# Mutating a minibinder against ATP synthase mitochondrial F1 complex assembly factor 1

The target was ATP synthase mitochondrial F1 complex assembly factor 1.

Target sequence: MCLWSLGRYLPMFVLPVQVGTLGSYNMILQYVDTKSVLFTSVHSFKSHGMEKSPPYFILTFYGELLKQKNIVLVRGDIVNPKDVSKVNANKLMEHTVKFYSDINLYKWVDRFNNRPREFEFEDFKRKCKHVLEE

Starting binder sequence: SADVDEEEVDAVRRRIMKREGIENADDAITYFVPIVLNPDQAAFNLLLPNFDEFSEDELEDIFDMWRNGDPGEDIAKFMKDLLEEKAQ

All structures and binding outcomes described here were computed, not measured.

## 1. Candidate E20D/P49A

Binder E20, in helix 1, lay against target Y62, while P49, in helix 2, grazed target C2. E20D/P49A seemed not to matter for predicted binding, and the starting design remained the baseline, the best so far. The shorter D20 hardly reached Y62, and A49 brushed target L66 and K67. The binder shifted, so new contacts may have offset lost ones.

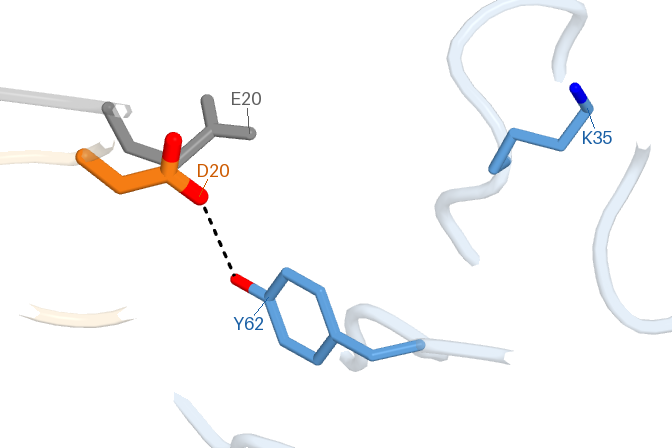
E20D near target K35 and Y62, with the old side chain gray, the new one orange and target residues blue. Throughout, dashed lines are the polar contacts of just the one model drawn; the text counts only contacts that most of the models share.

## 2. Candidate E8D/L37F/D52F

Binder E8 touched target L65 and formed a salt bridge with K69. Loop residue L37 met target L66 and V72 and hydrogen-bonded to N70, while D52 skimmed target M1 and S5. The variant probably bound less strongly, by prediction. D8 kept the salt bridge but left L65, and F52 found no stable partner. F37 added target L3 and S101 but lost a hydrogen bond to N70, suggesting that the ring fitted awkwardly.

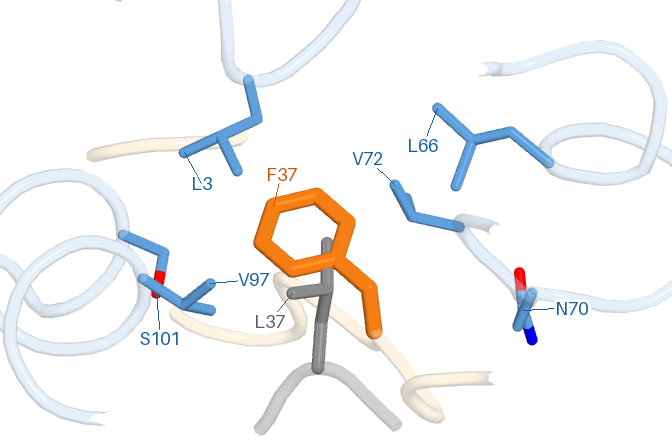
L37F among target L3, L66, N70, V72 and S101.

## 3. Candidate I16V/L46E/F63H

Binder I16 touched target Y62 and E64, L46 had no lasting partner, and F63, in helix 3, rested against target L6, Y9 and Y106. Predicted affinity following I16V/L46E/F63H turned out higher, and this became the baseline. H63 kept those neighbors, added target L10 and hydrogen-bonded to Y106. E46 reached target K67, while V16 gave up E64. A ring able to hydrogen-bond plausibly suited this tyrosine-lined patch, although no mutation was tested alone.

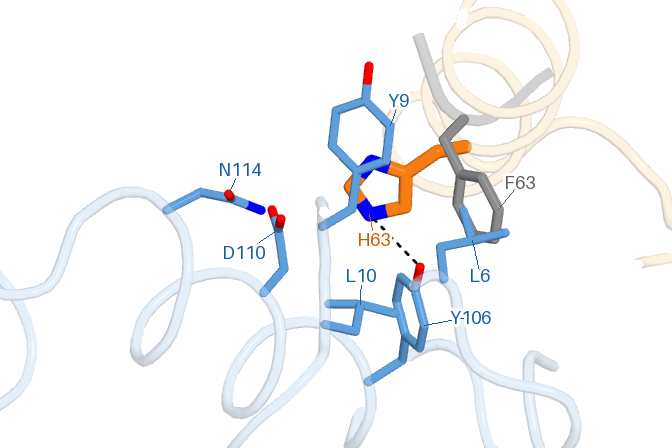
F63H beside target L6, Y9, L10 and Y106, with the old binder superimposed on the new pose.

## 4. Candidate I29Y/L37M/A42N

Binder I29 made a backbone hydrogen bond with target I78 and touched P81. L37 now met target L3 and V72 alongside N70, which binder A42 grazed. With I29Y/L37M/A42N, modelled binding weakened. Y29 added packing against I78 and N42 changed little, but M37 lost L3. Flexible methionine may have filled this site less well than leucine.

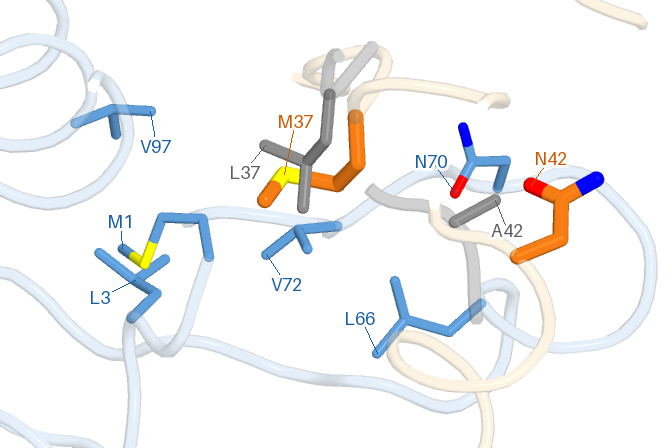
L37M and A42N near target L3, N70 and V72.

## 5. Candidate V4I/E8T/L37R

Binder V4 touched target I71, E8 paired with target K69, and L37 sat against target L3 and V72. With V4I/E8T/L37R introduced, expected affinity fell sharply. The complex could not be modelled reliably. Threonine could not preserve the salt bridge, and arginine brought charge to a hydrophobic site, either of which might have contributed.

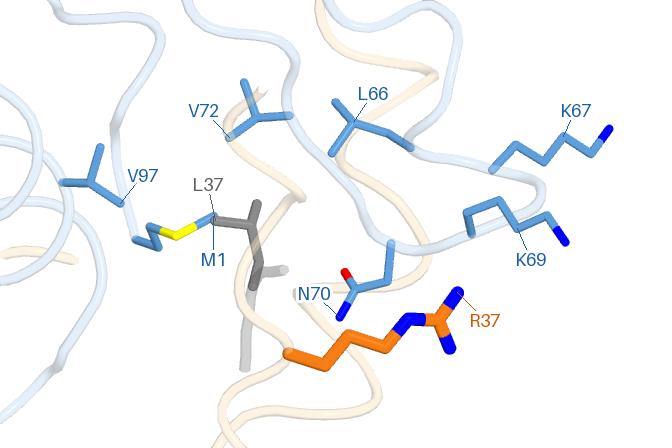
L37R near target L66, K67, N70 and V72, with the variant superimposed on the baseline pose.

## 6. Candidate I22K/D27E/F44G

Binder loop residue I22 leaned on target R75, D27 brushed target I78 and V79, and F44, in helix 2, covered target M1. I22K/D27E/F44G seemed to hurt predicted binding badly. K22 placed a positive charge beside R75, E27 only grazed target K86, and G44 made no lasting contact. Repulsion, lost packing and glycine's tendency to loosen helices were all plausible causes.

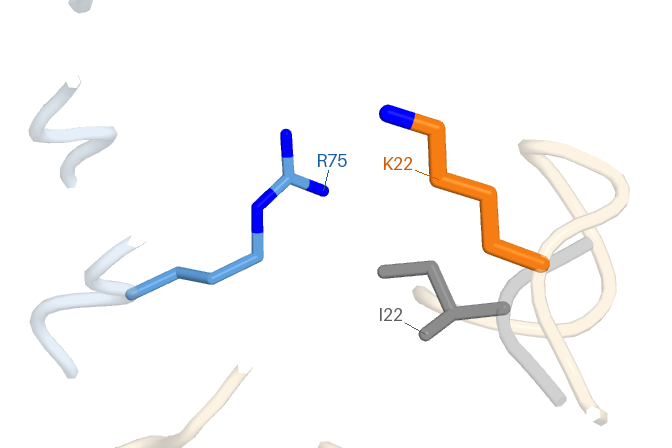
I22K beside target R75.

## 7. Candidate Y31Q/V33F/I35F

Binder Y31, V33 and I35 belonged to a strand paired with target G76, V74 and V72. All touched target M93; Y31 also reached I78, K86 and N90, and I35 reached V74 and V97. The variant was predicted to bind far less strongly. Backbone pairing survived, and F33 and F35 retained their neighbors, but Q31 lost the tyrosine's side-chain contacts. Removing that ring probably mattered, though the new phenylalanines may also have crowded the strand.

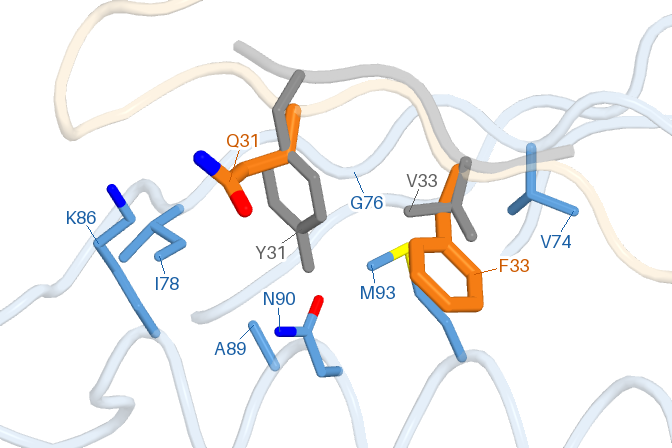
Y31Q and V33F facing target V74, G76, I78, N90 and M93.

## 8. Candidate T30I/N45F/W66F

Binder T30 hydrogen-bonded to target D77, and N45 to target N70. W66, in helix 3, contacted target M1, I103 and Y106. Computed affinity following T30I/N45F/W66F turned out lower. Both hydrogen bonds disappeared, and F66 lost M1. F45 found target F61, L66, V72 and S101, but this extra packing apparently did not repay the losses.

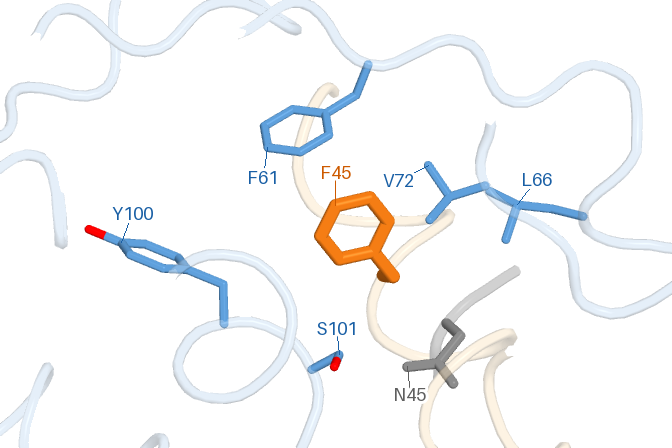
N45F among target F61, L66, V72 and S101, with the old binder superimposed on the new pose.

## 9. Candidate I29E/Y31F

Binder I29 touched target P81, while Y31 lay among target G76, I78, K86 and M93 and hydrogen-bonded to N90. With I29E/Y31F, predicted binding held steady, and the baseline stayed. E29 left P81 but kept its backbone bond to target I78. F31 lost the N90 bond while adding target F57 and A89, suggesting that the ring mattered more than its hydroxyl.

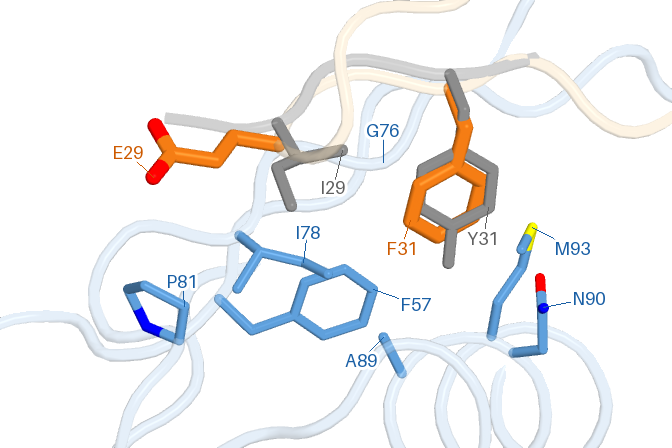
Y31F and I29E near target F57, I78, P81, A89, N90 and M93.

## 10. Candidate I35L/E46M/P49L

Binder I35 contacted target V74, M93 and V97, while E46 touched target K67 and P49 touched target L66. With I35L/E46M/P49L introduced, modelled affinity remained about level, leaving the baseline in place. L35 traded V97 for packing against target V72, M46 had no regular partner, and L49 only skimmed L66. A similarly sized aliphatic residue seemed acceptable at 35, and the helix 2 contacts looked dispensable.

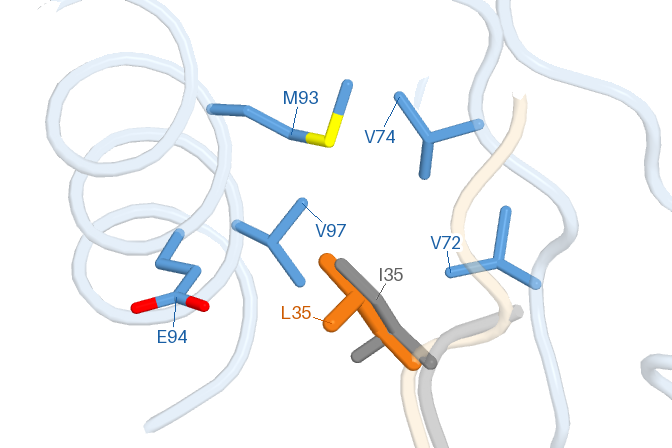
I35L among target V72, V74, M93 and V97.

## 11. Candidate V36R/R67E

Binder V36 brushed target N70 and I71, and R67 formed a salt bridge with target D110. V36R/R67E seemed to make little difference to predicted binding and was not retained. R36 lay against I71 and hydrogen-bonded to the backbone of target K69, while E67 faced D110 with a like charge. Either the changes cancelled or the salt bridge contributed little.

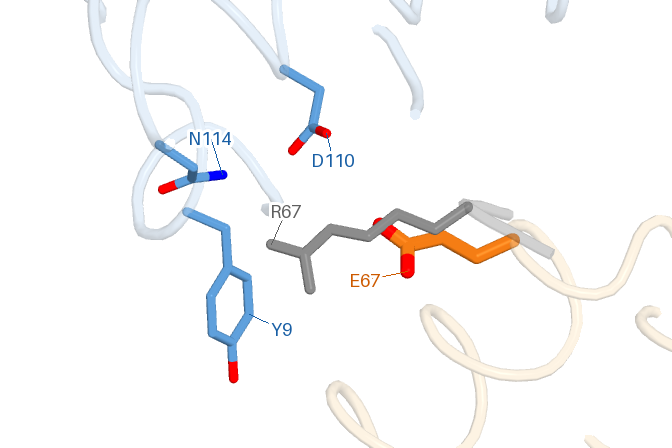
R67E near target Y9, D110 and N114.

## 12. Candidate T30R/L37Y/H63D

Binder T30 met target R75 and D77, L37 met target L3, N70 and V72, and H63 sat among target L6, Y9, L10 and Y106. The variant probably bound much less strongly, according to the prediction. No dependable structure emerged, so the cause remained uncertain. Arginine near R75, bulk at 37 and a carboxylate among nonpolar side chains were each possible liabilities.

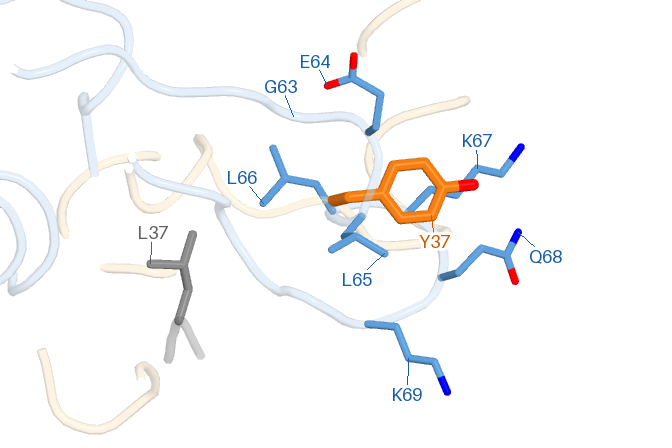
L37Y near target residues G63 through K69, with the variant superimposed on the baseline pose.

## 13. Candidate T30I/I35M/R67E

Binder T30 hydrogen-bonded to target D77, I35 nestled against target V74, M93 and V97, and R67 paired with target D110. Expected affinity following T30I/I35M/R67E turned out far lower, and the binder's placement was unresolved. T30I and R67E had each appeared earlier without such a collapse, so suspicion fell on unbranched M35 or on the combination.

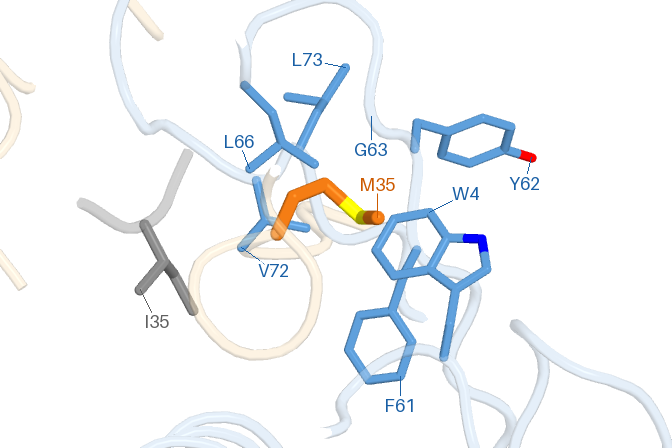
I35M near target F61, L66, V72 and L73, with the variant superimposed on the baseline pose.

## 14. Candidate V16I/I29G

Binder V16 touched target Y62, and I29, just before the strand, contacted target P81 and the backbone of I78. With V16I/I29G, predicted binding improved, giving a new baseline. The restored I16 regained target E64, and binder P34 settled against target L73. G29 lost P81 but kept the backbone bond. Fuller packing at 16 or a more flexible approach to the strand could have explained the gain.

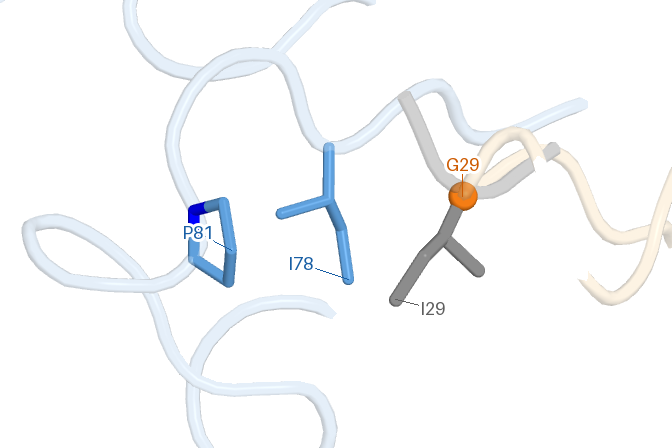
I29G beside target I78 and P81.

## 15. Candidate F51Y/W66V

Binder F51, in helix 2, rested on target W4, S5 and L6, while W66 spanned target M1, I103 and Y106. With F51Y/W66V introduced, computed affinity fell. Y51 lost W4, and the small V66 reached only Y106. Reduced hydrophobic coverage was a likely explanation.

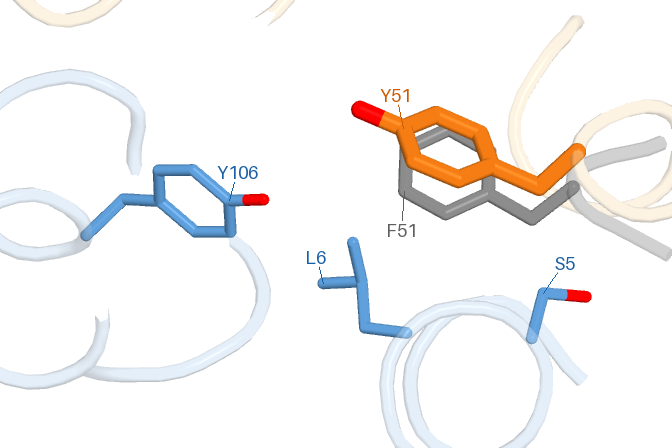
F51Y near target S5, L6 and Y106, with the old binder superimposed on the new pose.

## 16. Candidate P49L/F51Y/R67L

Binder P49 touched target L66, F51 lay along target W4, S5 and L6, and R67 paired with target D110. P49L/F51Y/R67L seemed to hurt modelled binding. L49 kept L66, L67 exchanged the salt bridge for packing against target Y106 and D110, and Y51 moved to target M1 and C2. Both F51Y candidates had lost W4, hinting that the hydroxyl was poorly accommodated.

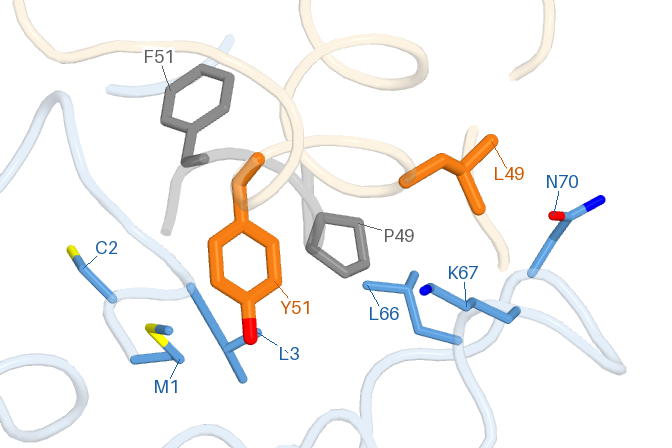
F51Y and P49L near target M1, C2 and L66, with the old binder superimposed on the new pose.

## 17. Candidate A28G/Y31W/P49L

Binder A28 grazed target I78, and P49 touched target L66. Y31 sat among target F57, G76, I78, K86, N90 and M93, hydrogen-bonding to N90. The variant was expected to bind far less strongly. G28 changed little, and L49 moved to target K35 and F61. W31 gained target A89 but lost M93 and the N90 bond. Since phenylalanine had been tolerated without that bond, tryptophan's bulk was the likelier problem.

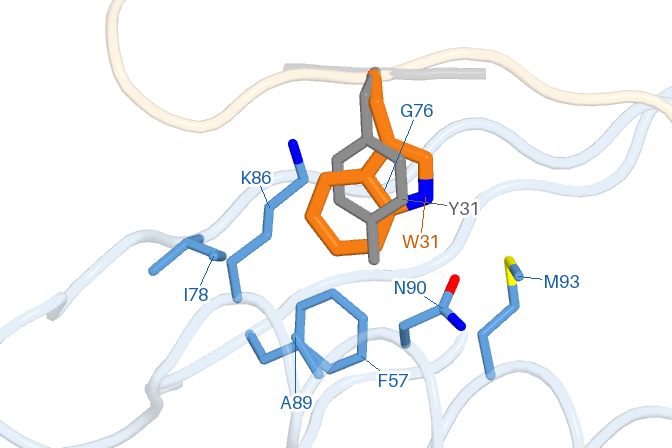
Y31W among target F57, I78, K86, A89, N90 and M93.

## 18. Candidate I16L/E20H/N45S

Binder I16 contacted target Y62 and E64, E20 skimmed target Y62 and R75, and N45 hydrogen-bonded to target N70. Predicted affinity following I16L/E20H/N45S turned out much lower. No trustworthy complex was obtained, so contacts could not explain the drop. Altered helix 1 packing or a serine too short to reach N70 remained possibilities.

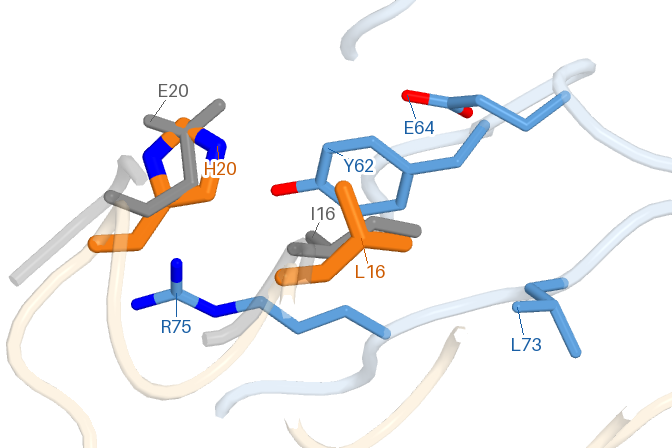
I16L and E20H near target Y62, E64, L73 and R75.

## What the predictions favored

Candidate 14 was the best overall, with a confidently modelled interface and predicted binding far stronger than at the start. Its net mutations were I29G/L46E/F63H.

Final binder sequence: SADVDEEEVDAVRRRIMKREGIENADDAGTYFVPIVLNPDQAAFNELLPNFDEFSEDELEDIHDMWRNGDPGEDIAKFMKDLLEEKAQ

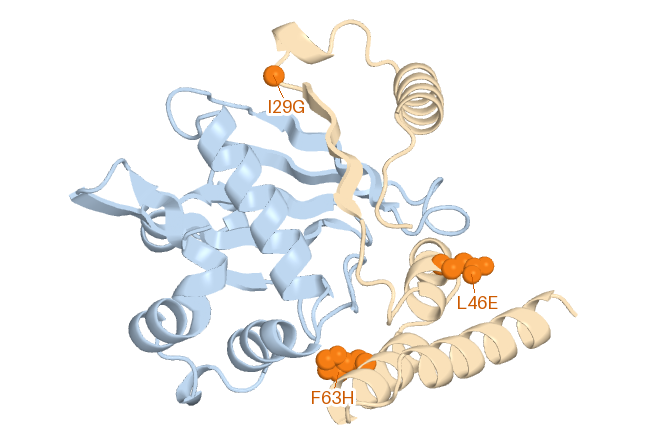
The final complex, with the target pale blue, the binder pale orange and side chains differing from the start shown as orange spheres.

The predictions favored a binder strand whose backbone paired with target V72, V74 and G76. Along it, they preferred tyrosine or phenylalanine at 31 and isoleucine or leucine at 35, both against target M93, followed by leucine at 37 beside target V72. Glutamine or tryptophan at 31, phenylalanine or methionine at 35, and every replacement of L37 appeared only in candidates predicted to bind more weakly.

Around the strand, the favored binder placed I16 against target Y62 and E64, F44 and F51 over the target's N-terminal residues, and H63 and W66 against target Y106. It kept small polar partners, T30 and N45, for target D77 and N70. Positions 46, 49 and 67 seemed more forgiving. Because mutations always came in groups, these preferences remained inferences, but the predictions argued against oversized residues along the strand, positive charge beside target R75, and shrinking the aromatic residues at binder positions 44 and 66.